# Designing a helical minibinder for the FtsY receptor

The target was FtsY, the signal recognition particle receptor, from an unclassified Candidatus Micrarchaeota organism; the sequence may cover just one domain. The site combined several loops with neighboring helices and presented both aromatic and charged side chains. All structures and binding effects described here came from computation, not experiment.

Target sequence: MFTGSVTIGEGEVQPLFDDLRIALLESDVSLDTTEYLIGDLHRRLVGRQIARGQVNDAVKNEVKLALLDLFGGKKDFLKEASGKTKPVKILFLGPNGAGKTTTIAKMAFLLQQKGFKSVIAASDTFRAAAIEQAALHGEKLGVKVIKHQYGADPAAVAFDAIAHAKAEKIDFVLIDTAGRQDTNVNLIKEMEKINRVIQPDYKIFVGESIAGHALIEQAKKFHETVGLDGLVLTKLDADAKGGTAFSIAHDLKTPILFIGMGQEYGDLKPFDPEWLVNNVLS

Starting binder, 92 residues: SELERFIRRVELFYKVFAEEFGKEFLELDGKMSPELQEERAEKAWEVKAEVIEKMEKVGDDEEEQKRIINEGLRKLLDEFREKYEEAEREAR

This is the structural model for those sequences.
Amino acid sequence: MFTGSVTIGEGEVQPLFDDLRIALLESDVSLDTTEYLIGDLHRRLVGRQIARGQVNDAVKNEVKLALLDLFGGKKDFLKEASGKTKPVKILFLGPNGAGKTTTIAKMAFLLQQKGFKSVIAASDTFRAAAIEQAALHGEKLGVKVIKHQYGADPAAVAFDAIAHAKAEKIDFVLIDTAGRQDTNVNLIKEMEKINRVIQPDYKIFVGESIAGHALIEQAKKFHETVGLDGLVLTKLDADAKGGTAFSIAHDLKTPILFIGMGQEYGDLKPFDPEWLVNNVLS
Amino acid sequence: SELERFIRRVELFYKVFAEEFGKEFLELDGKMSPELQEERAEKAWEVKAEVIEKMEKVGDDEEEQKRIINEGLRKLLDEFREKYEEAEREAR
């Protein structure tokens, strides 16, 4: 006799699903992603037998698990990367204005705090200001920046940075490239050339979280052509509840590795999906 | 292969840019506002795309490819010299 259990019916969960739908939409999660999540929760919950005193906790747990599943679990990127053959080559991609050069500097700082050496390749060679920005960051951090003359071949700069890292037994090479989004074909072809010539260990796309759908479209084009290993979402502190991250995770399928939460070198944080999920559910 | 020919054309473009035009662009950028500098850098990618397409039509003729690159880069440089000069007149 199962006197201590109940079967979860639609009436028991519908008010929670209605409340969750509203919360997700108010957090700027897309309608498509919201309806996907509600449908997934329906499949997880309706018809299950649960001990009578545990129904509320079981429902809350399945909601949390469904939201977390969008992100594919917590990743420790630096632990994984540090196990690869050195120098570990990281190619940073993404549009101008997304904070790519600043993100690279923050990554160099994070690596330094973890006891790793890095070198930066200033491969955004059409922008004198970008080369200067990278050099200034390197000076402030005590990190070598490899640069060539203005207008030099980006792949040659990156190649020299790798050679330097091998000679000096440097752990990481961080490659800063041009981020033109308005001429996708040429940017993609340039990245194909760099990908073939350099064979980076990681290709990381840097984008602003508040760009939403535009970020997703840009990242998809790069992923189809050269393959992305992860994302950095910048300016997440300007996104009220971070709901756009759920839509990005649902649509893009590439893991979010780091978030940018401010202007200081220490403001690049490993992405913690549990933190974001708890924030939305609170 | 088609990718290798594309790579060689792109490499030739960068060589001409850096060796023959780099000093002039750097000097001009140093005079221009940050907004014009960004516009010029953005336009350079468009010019590269146009030049690469034209270079495809002449096959492996490197001298003609260099001529095509020089024409495109000279046009770009002249365009932004004029934009800079116009911006200076308007600031009066």

The binder met the site with its first two helices. Each step mutated the parent, meaning the best design up to that point, and was compared with it.

## The loops around target F126 and D153

In step 1, A41H was expected to hurt, and it was dropped. The alanine, on binder helix 2, had rested against target R127, whereas the histidine variant could not be placed on the target with confidence. A ring may have been too bulky for that spot.

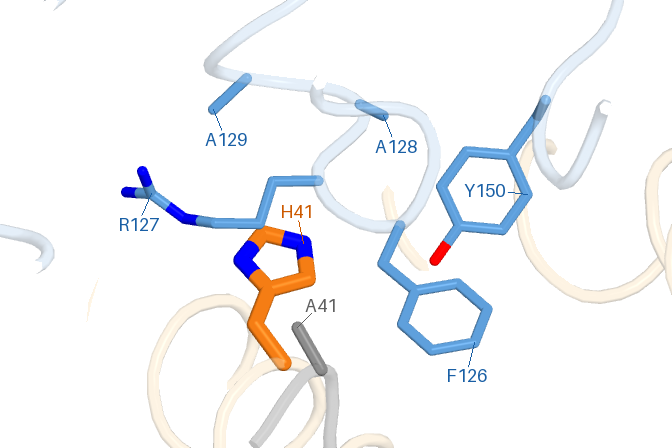
A41H beside target F126, R127 and Y150, with the old side chain in gray, the new one in orange and target residues in blue. Each close-up shows one of several predicted models, with close polar atoms joined by dashes; the text goes by what most predictions agree on, which may be fewer bonds.

Step 2 tried Y14R, a predicted loss that left the parent in place. The tyrosine on helix 1 had packed against target F126, A152, D153 and P154 and hydrogen-bonded to E190. Arginine gave no reliable model of the complex. Despite the acidic neighbors, a flexible, charged chain was probably a poor substitute for a flat ring.

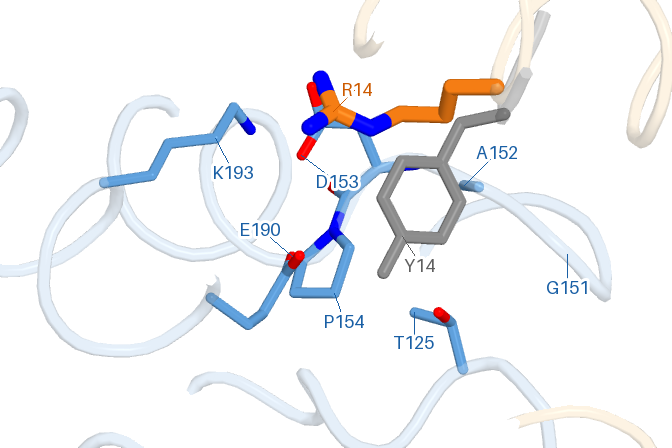
Y14R, overlaid on the parent's pose, near target A152, D153, P154 and E190.

Step 3 paired I7V with E11I on helix 1; predicted binding was essentially unchanged, and neither was kept. Valine preserved the packing on target K193. Isoleucine removed a negative charge near target D153 but only grazed D153 and K193, while binder E4 lost its salt bridge to target R196. These effects may have offset each other.

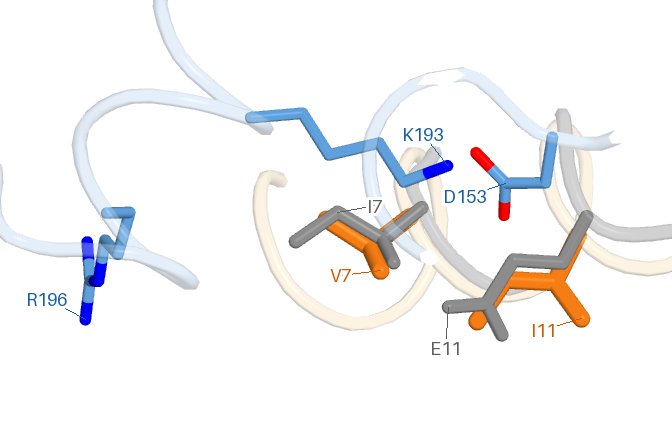
I7V and E11I with target D153, K193 and R196.

A44N, in step 4, was expected to make little difference and was not retained. Both side chains lay against target F126 from helix 2, and the amide found no new partner.

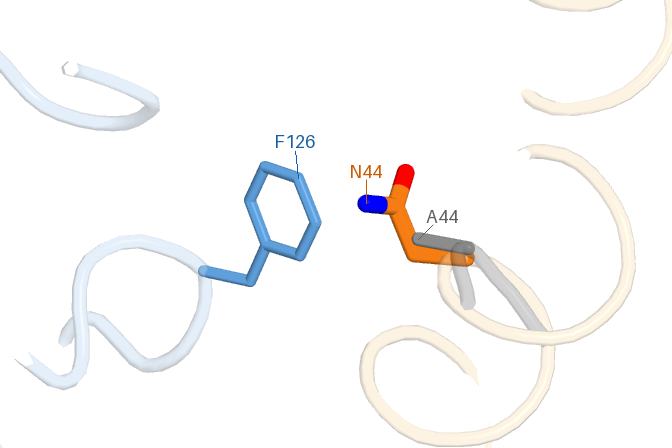
A44N next to target F126.

Step 5's mutation, E38M, was predicted to destabilize the complex, so the glutamate stayed. It had formed a salt bridge from helix 2 to target R127. Uncharged methionine could not do so, which plausibly explained why the variant's placement became uncertain.

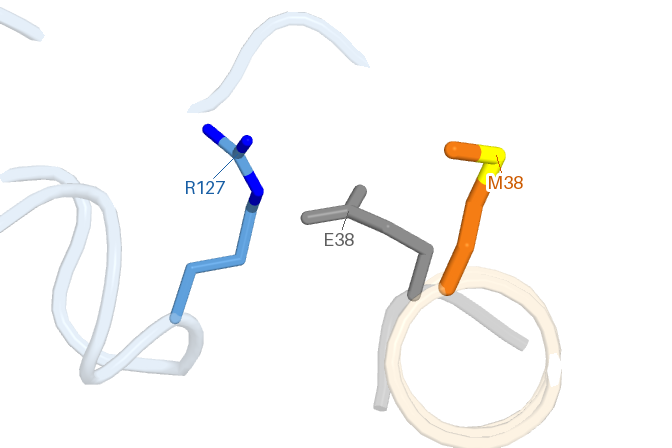
E38M, superimposed on the parent's pose, beside target R127.

With Y14F, step 6 produced a large predicted gain and a new parent. Phenylalanine kept the packing on target F126, A152, D153 and P154 while giving up the hydrogen bond to E190. Elsewhere, binder F6, I7 and E38 gained packing on target E190, R196 and R127, respectively, and binder E11 no longer sat close to target D153. Together with Y14R, this suggested a preference for a nonpolar ring. The hydroxyl may have cost more to bury than its hydrogen bond repaid.

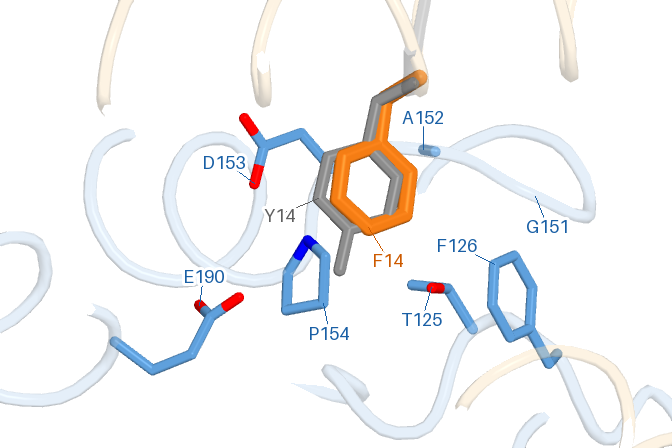
Y14F among target F126, A152, D153, P154 and E190.

## Target K189 and the Q149 loop

In step 7, E56N was predicted to diminish binding and was discarded. The glutamate, late in helix 2, had formed a salt bridge with target K189; the shorter, neutral asparagine made no consistent contact. Binder I7 also lost its packing on target R196, as did binder W45 on target P154. The charge pair may have helped seat the helices.

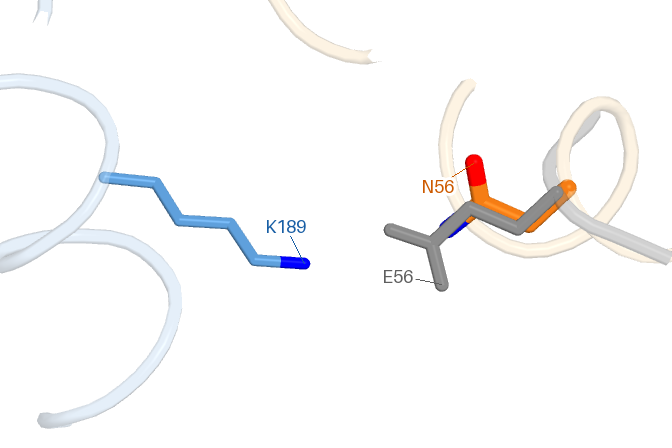
E56N and target K189.

The A18Q variant of step 8 was expected to be a stronger binder, and it became the parent. Alanine on helix 1 had touched target Q149, while glutamine lay against G151 and A152. The longer side chain probably covered more of this loop, where small residues left the backbone accessible.

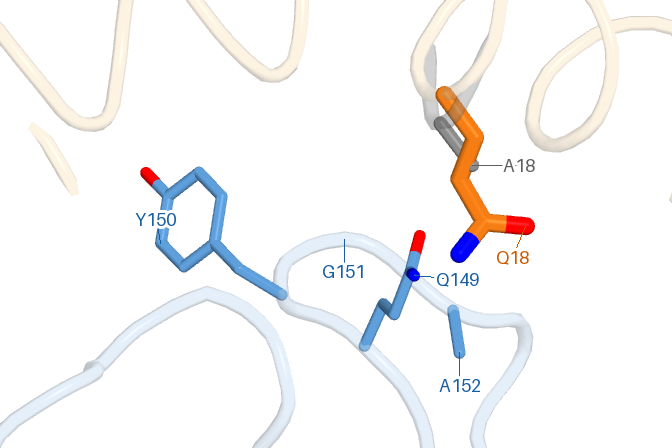
A18Q along target Q149, Y150, G151 and A152.

## The surface near target N184 and N186

Step 9, A49S, was predicted to be about neutral and was not carried forward. The alanine on helix 2 had only skimmed target N184 and N186, and serine added hydrogen bonds to D182 and N184. Such bonds may simply have replaced ones that these polar groups otherwise made with water.

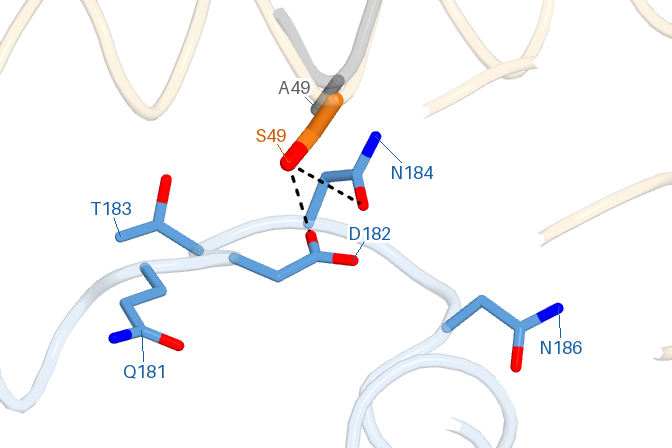
A49S near target D182, N184 and N186.

Step 10 combined A41L and A49G, for a large predicted loss; both were dropped. Binder A41 had packed on target F126 and R127, and A49 had made only glancing contact, but the variant had no dependable bound arrangement. Leucine may have crowded the loop, and glycine may have loosened the helix. Their separate effects could not be told apart.

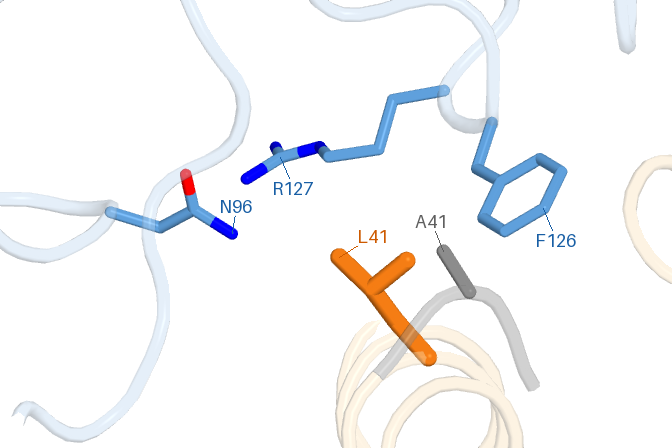
A41L with target N96, F126 and R127.

E2Q and A49V, tested together in step 11, were expected to hurt severely, and the parent stood. Binder position 2, at the start of helix 1, lost its faint contact with target K189, while valine at 49 still brushed target N186. These small contact changes did not explain the size of the loss.

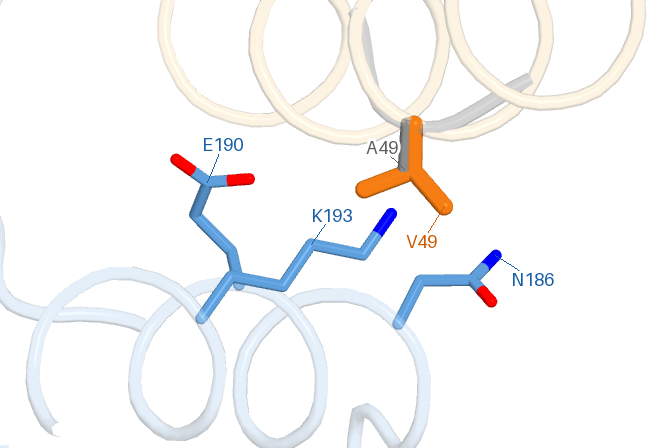
A49V near target N186, E190 and K193, with the old binder laid onto the new pose.

## Around target Y150 and F126

Step 12 introduced L26A and D29E, which together were predicted to boost binding and were both kept. Alanine at 26 retained little of leucine's packing on target Y150. At 29, aspartate had hydrogen-bonded to Y150; the longer glutamate packed on Y150 and A128 and reached the A128 backbone with a hydrogen bond.

Binder Q18 also traded its packing on target G151 and A152 for packing on Q149 and hydrogen bonds to Q149 and the Y150 backbone. Binder R40 lost a hydrogen bond to the target F126 backbone. The pair may have let helix 1 settle better against the loops, though neither mutation was tested alone.

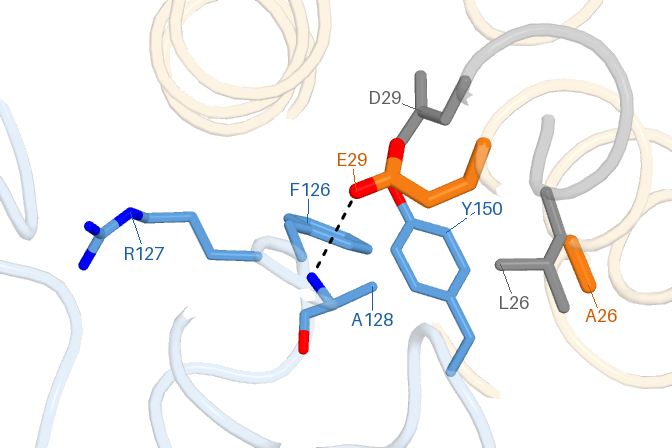
L26A and D29E near target F126, R127, A128 and Y150.

For A41V, in step 13, the prediction was a weaker binder, so alanine remained. Valine still packed on target F126 and R127, and binder R40 regained its backbone hydrogen bond. However, binder Q18 shifted from target Q149 back to G151 and A152, and binder W45 lost contact with target P154. As with histidine and possibly leucine, extra bulk at 41 seemed to disturb the fit.

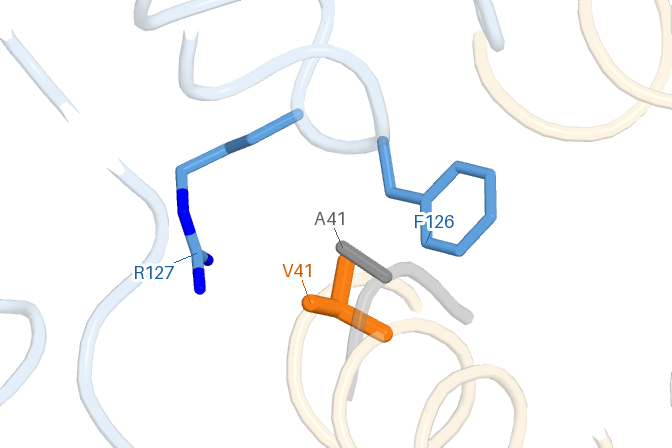
A41V against target F126 and R127.

## The target helix bearing E190 and I194

Step 14 made R40L and K48F on helix 2, a pair that was predicted to stabilize the complex and was adopted. Leucine at 40 gave up arginine's hydrogen bond to target Y150 and made only light contact. Phenylalanine at 48 exchanged lysine's salt bridge with target E190 for packing on I194.

Binder F6 also reached target I194, I7 packed on target V197, and E38 hydrogen-bonded to target N96. The contacts of binder L3, E4 and F6 with target E192, R196 and K189, respectively, disappeared. Better burial of the helix's nonpolar face may have outweighed the lost polar pairs, but the credit could not be assigned to either mutation.

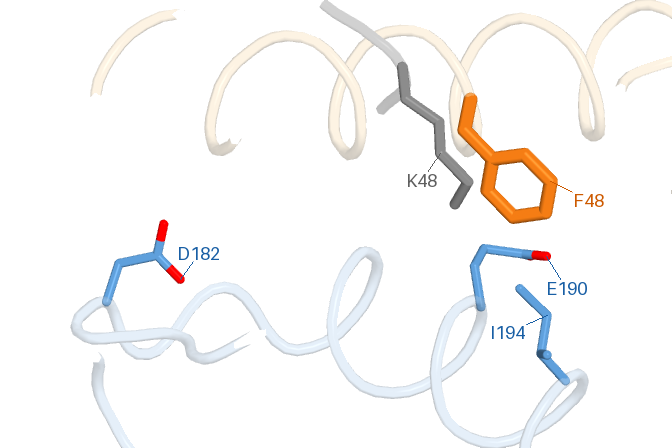
K48F with target D182, E190 and I194.

## The whole interface

The best design carried Y14F, A18Q, L26A, D29E, R40L and K48F. It was expected to be a much stronger binder than the starting design, and its interface was modelled with confidence.

Final sequence: SELERFIRRVELFFKVFQEEFGKEFAELEGKMSPELQEELAEKAWEVFAEVIEKMEKVGDDEEEQKRIINEGLRKLLDEFREKYEEAEREAR

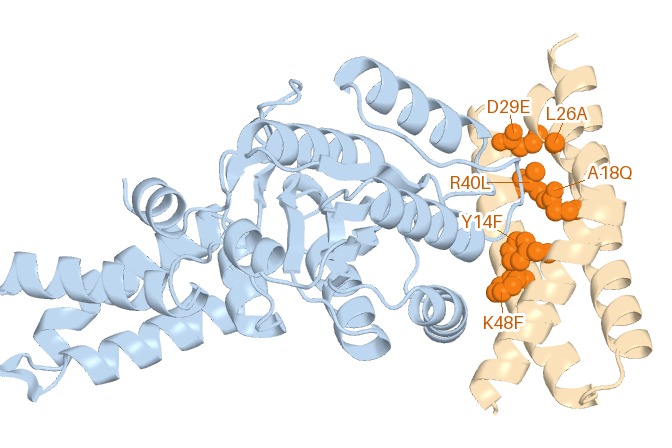
The final complex, with the target in pale blue, the binder in pale orange and the side chains that differ from the start as orange spheres.

The predictions favored a nonpolar core around target F126, Y150 and P154. A plain aromatic ring at binder position 14 had the clearest support, while F17, F25 and W45 supplied further packing but were never varied. Binder F6, I7 and F48 extended this surface to target I194 and V197.

Around that core, the favored polar residues were glutamine at binder 18 for the target's Q149 loop and glutamate at 38 for target R127. Glutamate at 29, reaching the target A128 backbone, was favored together with alanine at 26, as was leucine at 40 together with F48. Binder E56 was also preferred over asparagine, although its salt bridge to target K189 was not among the final contacts.

The predictions argued against side chains larger than alanine at binder 41, arginine or a return to tyrosine at 14, and replacing the acids at 38 and 56 with neutral residues. Glycine and valine at 49 remained suspect, having appeared only in pairs with large predicted losses. Small polar replacements at 44 and 49 offered no predicted benefit, even where they added hydrogen bonds.